The starting design is a 122-residue nanobody directed against a heat-shock protein from Thermaceae.

Target sequence: MLEPLDRLETLRKLRELQRRLAELTYQLTGEEVAAWAPPVDVLEEEEAYVLLVDVPGVRPEDLELLEEGSVLTLAGVRHPLPGTYLQEERPYGVFRRTLHLPGPVEEGSAKATLRNGVLEIRLKKAPAKALPL

Starting design: QVQLVESGGGSVQAGGSLRLSCAASGSTSGIDRMGWYRQAPGKQRELVAAINSSKIELYADFVKGRFTISRDNAKNTVYLQMNSLKPEDTAVYYCKAKDKGLEPGLRGDSYWGQGTQVTVSS

Co-folded model of the target and the binder:
Amino acid sequence: MLEPLDRLETLRKLRELQRRLAELTYQLTGEEVAAWAPPVDVLEEEEAYVLLVDVPGVRPEDLELLEEGSVLTLAGVRHPLPGTYLQEERPYGVFRRTLHLPGPVEEGSAKATLRNGVLEIRLKKAPAKALPL
Amino acid sequence: QVQLVESGGGSVQAGGSLRLSCAASGSTSGIDRMGWYRQAPGKQRELVAAINSSKIELYADFVKGRFTISRDNAKNTVYLQMNSLKPEDTAVYYCKAKDKGLEPGLRGDSYWGQGTQVTVSS
Repeated sequence: MLEPLDRLETLRKLRELQRRLAELTYQLTGEEVAAWAPPVDVLEEEEAYVLLVDVPGVRPEDLELLEEGSVLTLAGVRHPLPGTYLQEERPYGVFRRTLHLPGPVEEGSAKATLRNGVLEIRLKKAPAKALPL
Repeated sequence: QVQLVESGGGSVQAGGSLRLSCAASGSTSGIDRMGWYRQAPGKQRELVAAINSSKIELYADFVKGRFTISRDNAKNTVYLQMNSLKPEDTAVYYCKAKDKGLEPGLRGDSYWGQGTQVTVSS
């Protein structure tokens, strides 16, 4: 069932305002403001953590990954197809997801493959270390 | 003003290997992501692999474990080890580097190399 036309127009205007505010925030502060966050599963294997991220319609050139310690940040953009929308439920624009890994990983070991709209990220586990004080 | 120089292309039989190199020079201190794209005649340029300064690797699905990207941050050089080459890998391979914006990953200028030919004979 399609949404009523006036509700759709109002939602469209709100999304446009949010997008303009995000761009202004970037121009003033350098911070990308995300419009959505992709869903993520985390699996544990013997020697690795495997993350599965749903990013359908995201091109590989529009994806970025950043690893800092046991924190992995996925960021990017999904571009809407141009057209006249009768229903508009899929999020688009800038996305970000920050993930805290369950344990330590080898720095620089992350490998990602984008397949069928799913980003698979594999990270090698590192031995847990006894930390000094 | 970043310049990218590719090397290592050439001709090889199917099943063979090649190693591509791309050295960045000029104002390289802001470079974060480097990678390889390819373009076969009559086709659009497509990502093969990318690696950022933290050495996180991203691969296209068609790579299927056959290629490995690596990076020497001190030399601002990225490498693509291509194994088990197939005739459909025949293309011009372009190095790409991307400058950081004010945050990692989403903004910044892109720079392209002139390309190196890879030809895989059946």

Residues are numbered sequentially along each chain, without an antibody numbering scheme. All structures and binding outcomes are computational predictions, and none has been tested experimentally.

The binder's CDR2 lies along a target strand, with Glu57 and Tyr59 forming backbone hydrogen bonds to the target's Ala110, Ala112 and Leu114. Arg33 in CDR1 bonds to the target backbone at Pro60 and Leu63, while CDR3 extends toward a target helix bearing Glu23 and Tyr26. Each trial is compared with the reference, the best design so far, which is initially the starting design.

## Trial 1: I56M

I56M in CDR2 leaves predicted binding essentially unchanged. Methionine rests against the same target residues as isoleucine (Leu65, Leu66, Glu67 and Ala110), suggesting that this largely nonpolar patch accepts either shape. Ile56 stays.

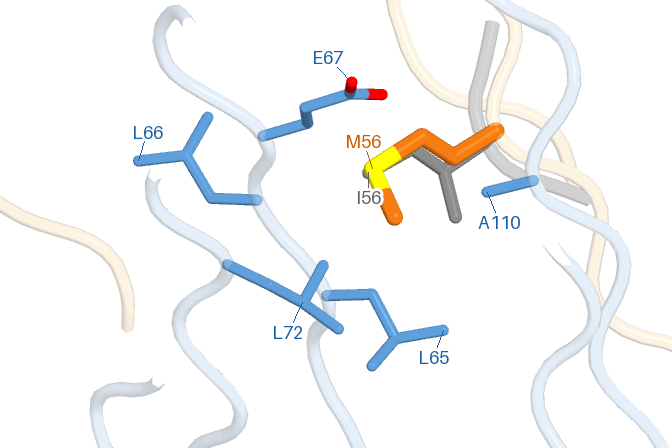
I56M beside target Leu65, Leu66, Glu67 and Ala110, with the old side chain gray, the new one orange and target residues blue. The close-ups each come from a single predicted structure, whose polar contacts are dashed; the text counts only contacts that most of the models share.

## Trial 2: G105H

The calculation is indifferent to G105H in CDR3. Histidine, like glycine, only grazes the target's Glu64, so the added ring finds little to engage. The reference is unchanged.

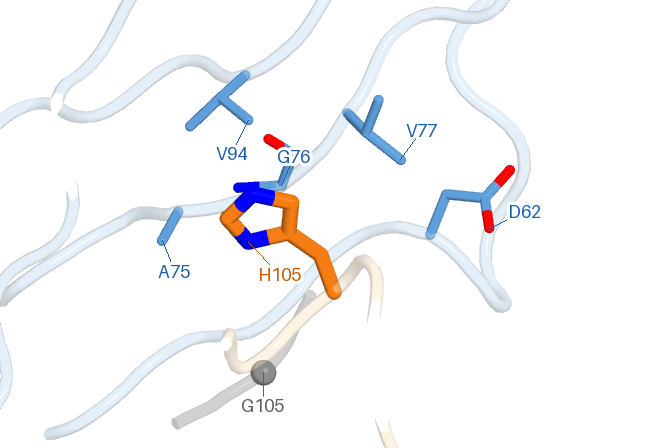
G105H near target Asp62, Ala75, Gly76 and Val77, with the old binder overlaid on the new pose.

## Trial 3: R33L and S54I

R33L in CDR1 together with S54I in CDR2 is predicted to weaken binding greatly. The variant cannot be placed reliably on the target. Leucine cannot supply arginine's hydrogen bonds to the backbone of target Pro60 and Leu63, whereas Ser54 only skims target Leu66, Glu67 and Gly108. The trial does not separate the two effects, and both substitutions are dropped.

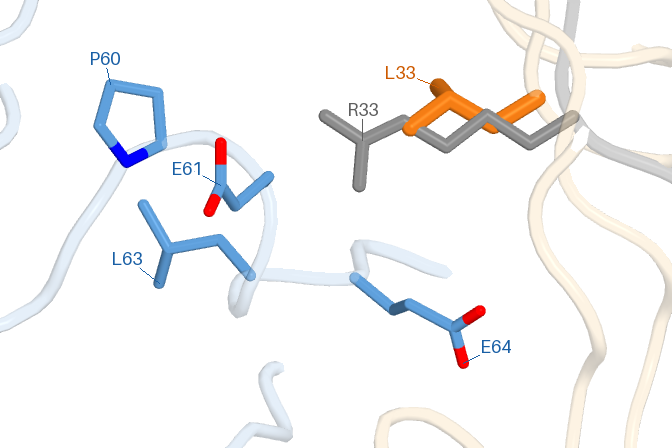
R33L with target Pro60, Glu61, Leu63 and Glu64.

## Trial 4: E103Q

E103Q in CDR3 makes little difference to predicted binding. Glu103 has no consistent partner in this reference, while the neutral glutamine settles against target Glu32. The salt bridge from binder Lys98 to target Glu64 disappears, however, perhaps offsetting that gain. Glu103 is retained.

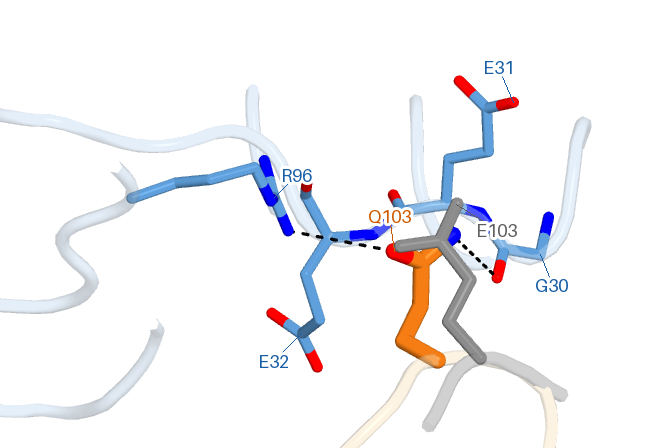
E103Q with target Gly30, Glu31, Glu32 and Arg96.

## Trial 5: E57Y and Y59F

The CDR2 pair E57Y and Y59F is strongly disfavored by the calculation, and no dependable complex emerges. The original residues pair with the target backbone at Ala110, Ala112 and Leu114, and Glu57 also lies against target Lys111. Both replacements could in principle keep the backbone bonds, so the cause may be a bulky ring replacing an acid beside that lysine, or the loss of the Tyr59 hydroxyl. Neither is kept.

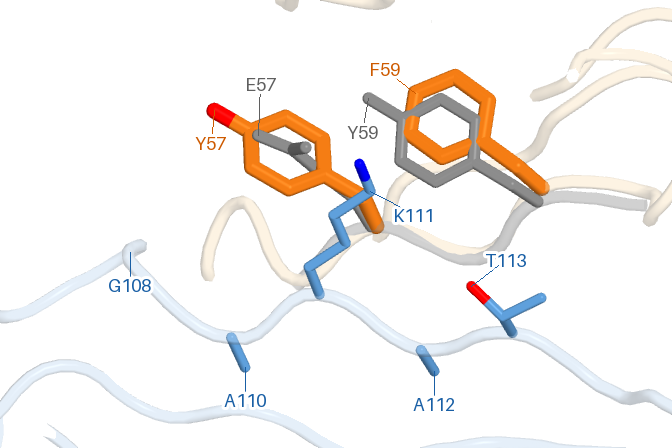
E57Y and Y59F with target Ala110, Lys111, Ala112 and Thr113.

## Trial 6: R33N

R33N alone is predicted to weaken binding sharply, leaving the binder's position uncertain. Asparagine can donate hydrogen bonds, but it is uncharged and probably too short to reach the backbone of target Pro60 and Leu63 as arginine does. Arg33 remains.

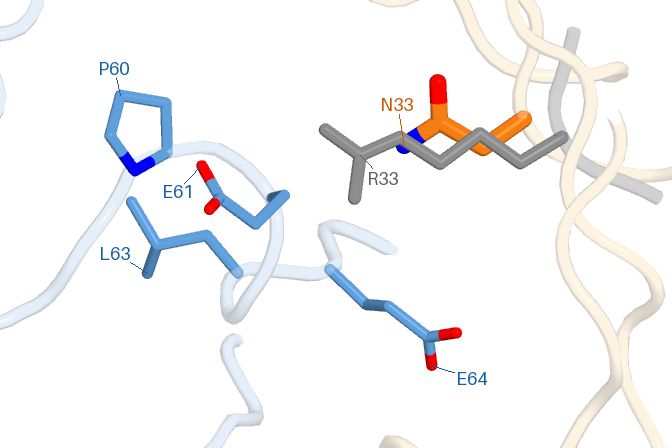
R33N with target Pro60, Glu61, Leu63 and Glu64.

## Trial 7: Y59W

Y59W in CDR2 is predicted to strengthen binding greatly. Tryptophan preserves the backbone hydrogen bonds to target Ala112 and Leu114 and adds contact with Thr113 between them. Its broader ring plausibly covers more of the strand and shelters the pairing from water. This variant becomes the reference.

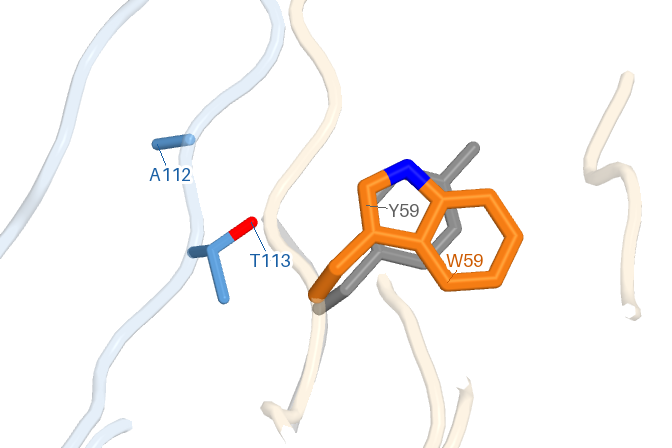
Y59W with target Ala112 and Thr113.

## Trial 8: L58I

The calculation disfavors L58I in CDR2. Leucine sits against target Ala112, whereas isoleucine touches target Leu63 instead. Branching nearer the backbone may fit less well between the paired binder residues 57 and 59, even with hydrophobicity conserved. Leu58 stays.

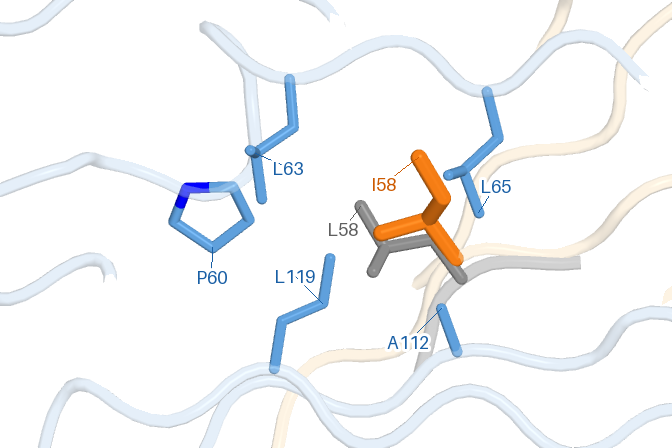
L58I with target Pro60, Leu63, Leu65 and Ala112.

## Trial 9: L106T

Predicted binding weakens with L106T in CDR3. In the current reference, leucine nestles among target Glu32, Ala75, Gly76 and Val94. Threonine keeps only Gly76 of these and shifts toward Asp62 and Val77. The smaller, polar side chain probably fills this mostly nonpolar site less well, and it is not adopted.

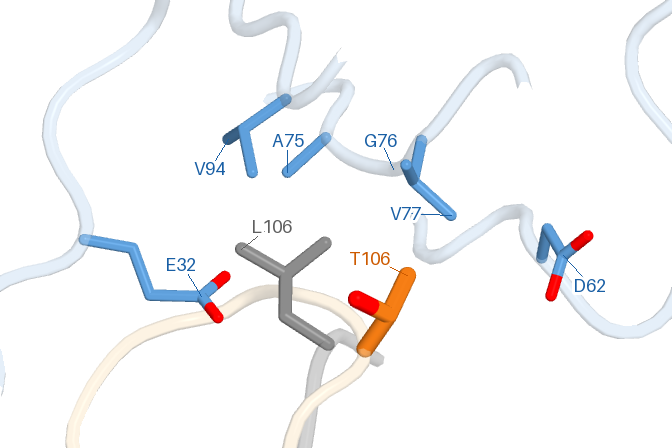
L106T with target Glu32, Ala75, Gly76, Val77 and Val94.

## Trial 10: R33M

R33M in CDR1 is disfavored by the calculation. Methionine loses the bonds to target Pro60 and Leu63 and makes no lasting contact. New hydrogen bonds, from binder Tyr37 to the target's Glu61 backbone and from the binder's Gly105 backbone to target Glu64, do not compensate. A long side chain without arginine's charged, hydrogen-bonding tip appears insufficient, and the reference stands.

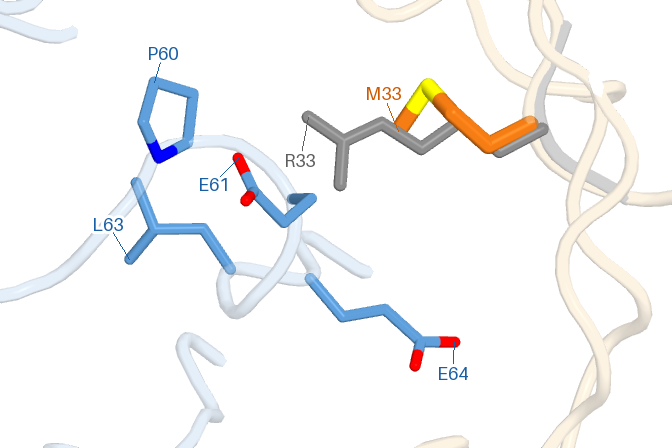
R33M with target Pro60, Glu61, Leu63 and Glu64.

## Trial 11: L58P and W59D

Combining L58P and W59D in CDR2 is predicted to weaken binding severely, with no credible docked arrangement. Leu58 and Trp59 normally engage the target strand from Ala112 to Leu114. Proline could distort the pairing backbone, and aspartate substitutes a small charged group for the ring against Thr113. Either could be responsible, and both are discarded.

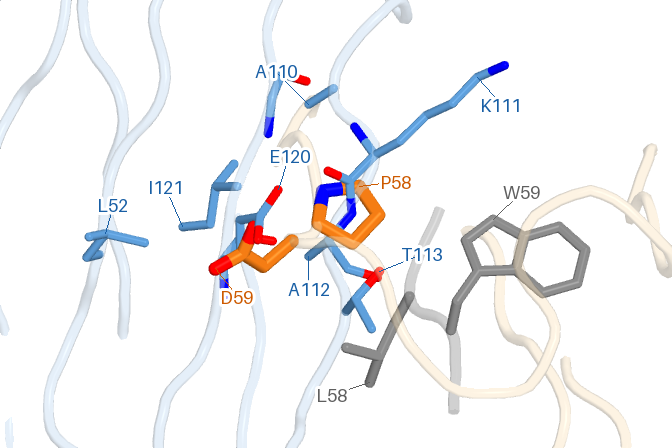
L58P and W59D near target Ala110, Lys111, Ala112 and Thr113, with the variant overlaid on the earlier design's pose.

## Trial 12: W59L and E103D

W59L in CDR2 with E103D in CDR3 is predicted to weaken binding. Leu59 keeps the backbone bond to target Ala112 but loses the Leu114 bond and the Thr113 contact. Asp103 preserves the salt bridge that Glu103 makes to target Arg96 in this reference. It also bonds to the backbone of target Glu32, at the cost of bringing like charges together. Both sites offer a possible explanation, and neither substitution is carried forward.

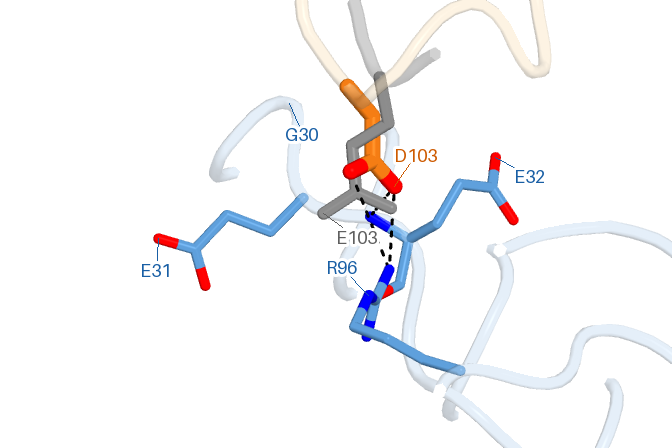
E103D with target Gly30, Glu31, Glu32 and Arg96.

## Trial 13: L102P

L102P in CDR3 is neutral in the calculation. Proline maintains leucine's contact with target Tyr26 and gives up the one with Gly30, which therefore seems dispensable. Leu102 is retained.

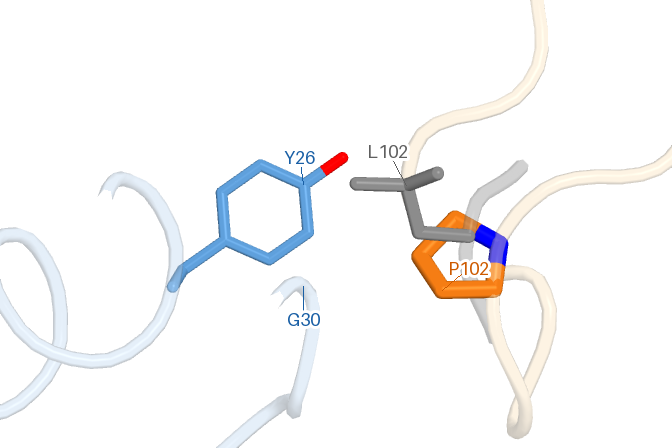
L102P with target Tyr26 and Gly30.

## Trial 14: G105Y

Predicted binding holds about level with G105Y in CDR3. Tyrosine does no more than brush target Glu64, as glycine and histidine did. The position seems to tolerate bulk without using it, and Gly105 stays.

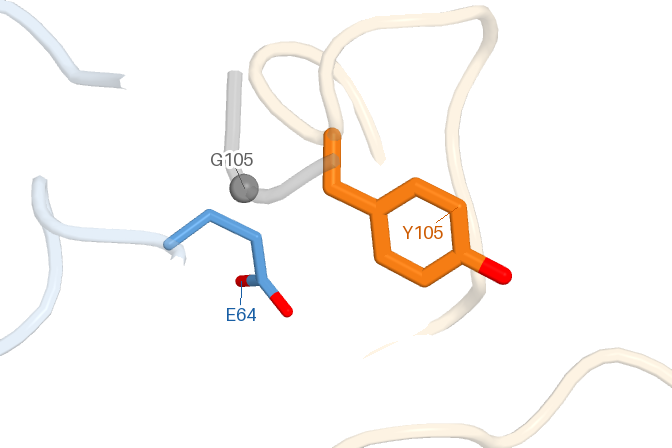
G105Y with target Glu64.

## Trial 15: K96N

K96N, at the base of CDR3, has no appreciable predicted effect. Lysine makes only marginal contact with target Glu61, and asparagine has no regular partner. The opposite charges apparently contribute little at such a loose contact. The reference is unchanged.

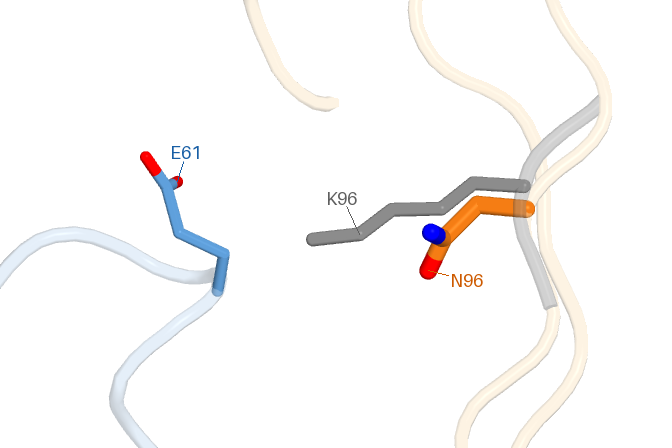
K96N with target Glu61.

## Trial 16: R107I

The calculation disfavors R107I in CDR3. Arginine forms salt bridges with target Glu23 and Glu32 and lies against Tyr26. Isoleucine sustains none of these, and the neighboring binder Leu106 loses contact with target Gly76. A short hydrophobic side chain seems poorly matched to this acidic site, so Arg107 stays.

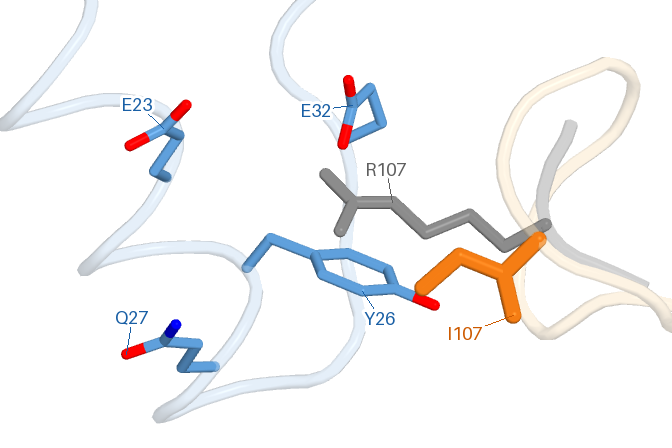
R107I with target Glu23, Tyr26, Gln27 and Glu32.

## Trial 17: N52W and P104F

N52W in CDR2 together with P104F in CDR3 is predicted to strengthen binding. Trp52 trades asparagine's hydrogen bond to the target's Leu65 backbone for one to Glu64, and lies against both residues. Pro104 scarcely reaches target Glu64 and Ala75, whereas Phe104 spreads across Leu66, Thr73, Ala75 and Arg96. Both rings plausibly bury more of the target's strand surface, although their individual contributions are unresolved. This variant becomes the reference.

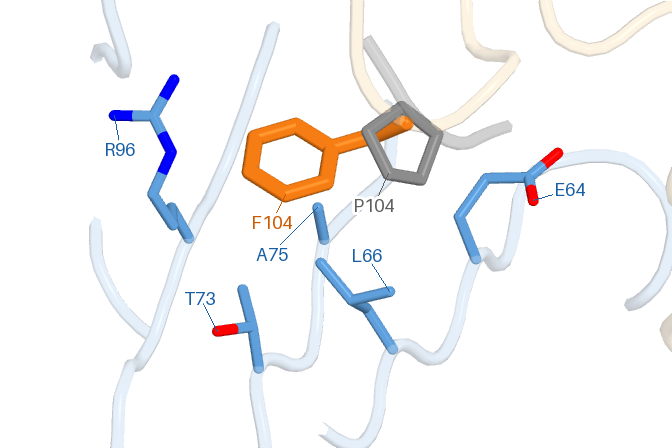
P104F with target Glu64, Leu66, Thr73, Ala75 and Arg96.

## Trial 18: R107K

R107K in CDR3 leaves predicted binding much the same. Lysine loses the salt bridges to target Glu23 and Glu32, but keeps contact with Tyr26 and bonds to Glu32 through its own backbone. Binder Leu102 also gains contact with target Gly30. Taken with R107I, this suggests that a long, positive side chain matters more than the particular salt bridges. Arg107 is retained.

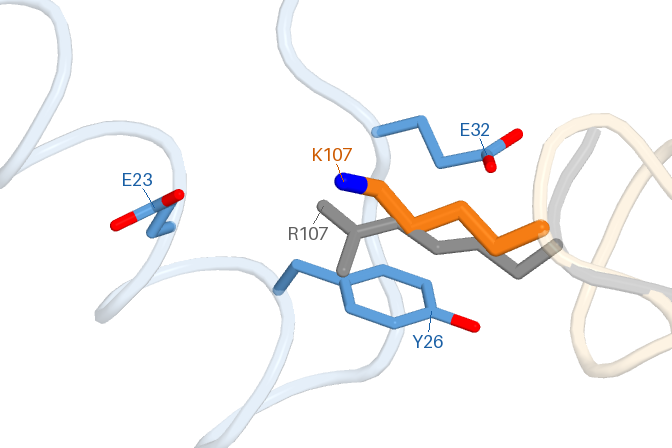
R107K with target Glu23, Tyr26 and Glu32.

## Final design and target preferences

The best design is that of trial 17, which carries N52W, Y59W and P104F. It is predicted to bind much more strongly than the starting design, and its interface is modelled with confidence.

Final design: QVQLVESGGGSVQAGGSLRLSCAASGSTSGIDRMGWYRQAPGKQRELVAAIWSSKIELWADFVKGRFTISRDNAKNTVYLQMNSLKPEDTAVYYCKAKDKGLEFGLRGDSYWGQGTQVTVSS

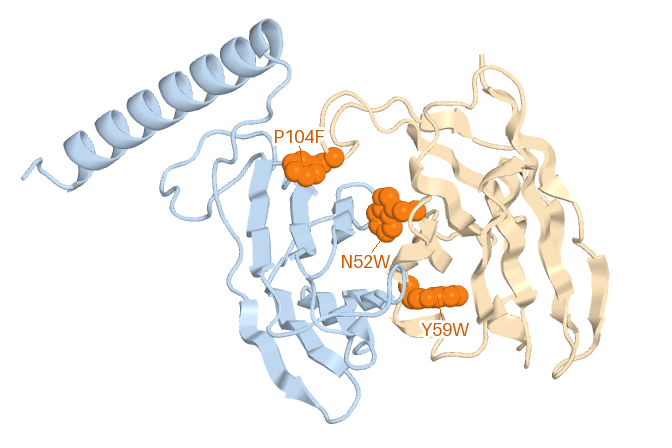
The whole final complex, with the target pale blue, the binder pale orange and side chains that differ from the start as orange spheres.

The predictions favor a binder whose residues 57 to 59 pair with the target backbone from Ala110 to Leu114, with leucine at 58 and tryptophan at 59. The Thr113 contact of Trp59 is absent from the final model, so it may not fully explain that preference. Aromatic rings at binder positions 52 and 104 are favored as a pair, covering the target's strands around Glu64, Leu66 and Ala75. Position 106 is best served by leucine rather than a small polar residue.

The calculation also favors arginine at binder position 33, reaching the backbone of target Pro60 and Leu63, and arginine or lysine at 107, beside target Tyr26 and Glu32. Binder positions 56, 96, 102, 103 and 105 tolerate the single substitutions tried without predicted gain. On these predictions, the changes to avoid are neutral replacements at 33 or 107, branching near the backbone at 58, and paired substitutions such as E57Y with Y59F or L58P with W59D in the strand-pairing segment.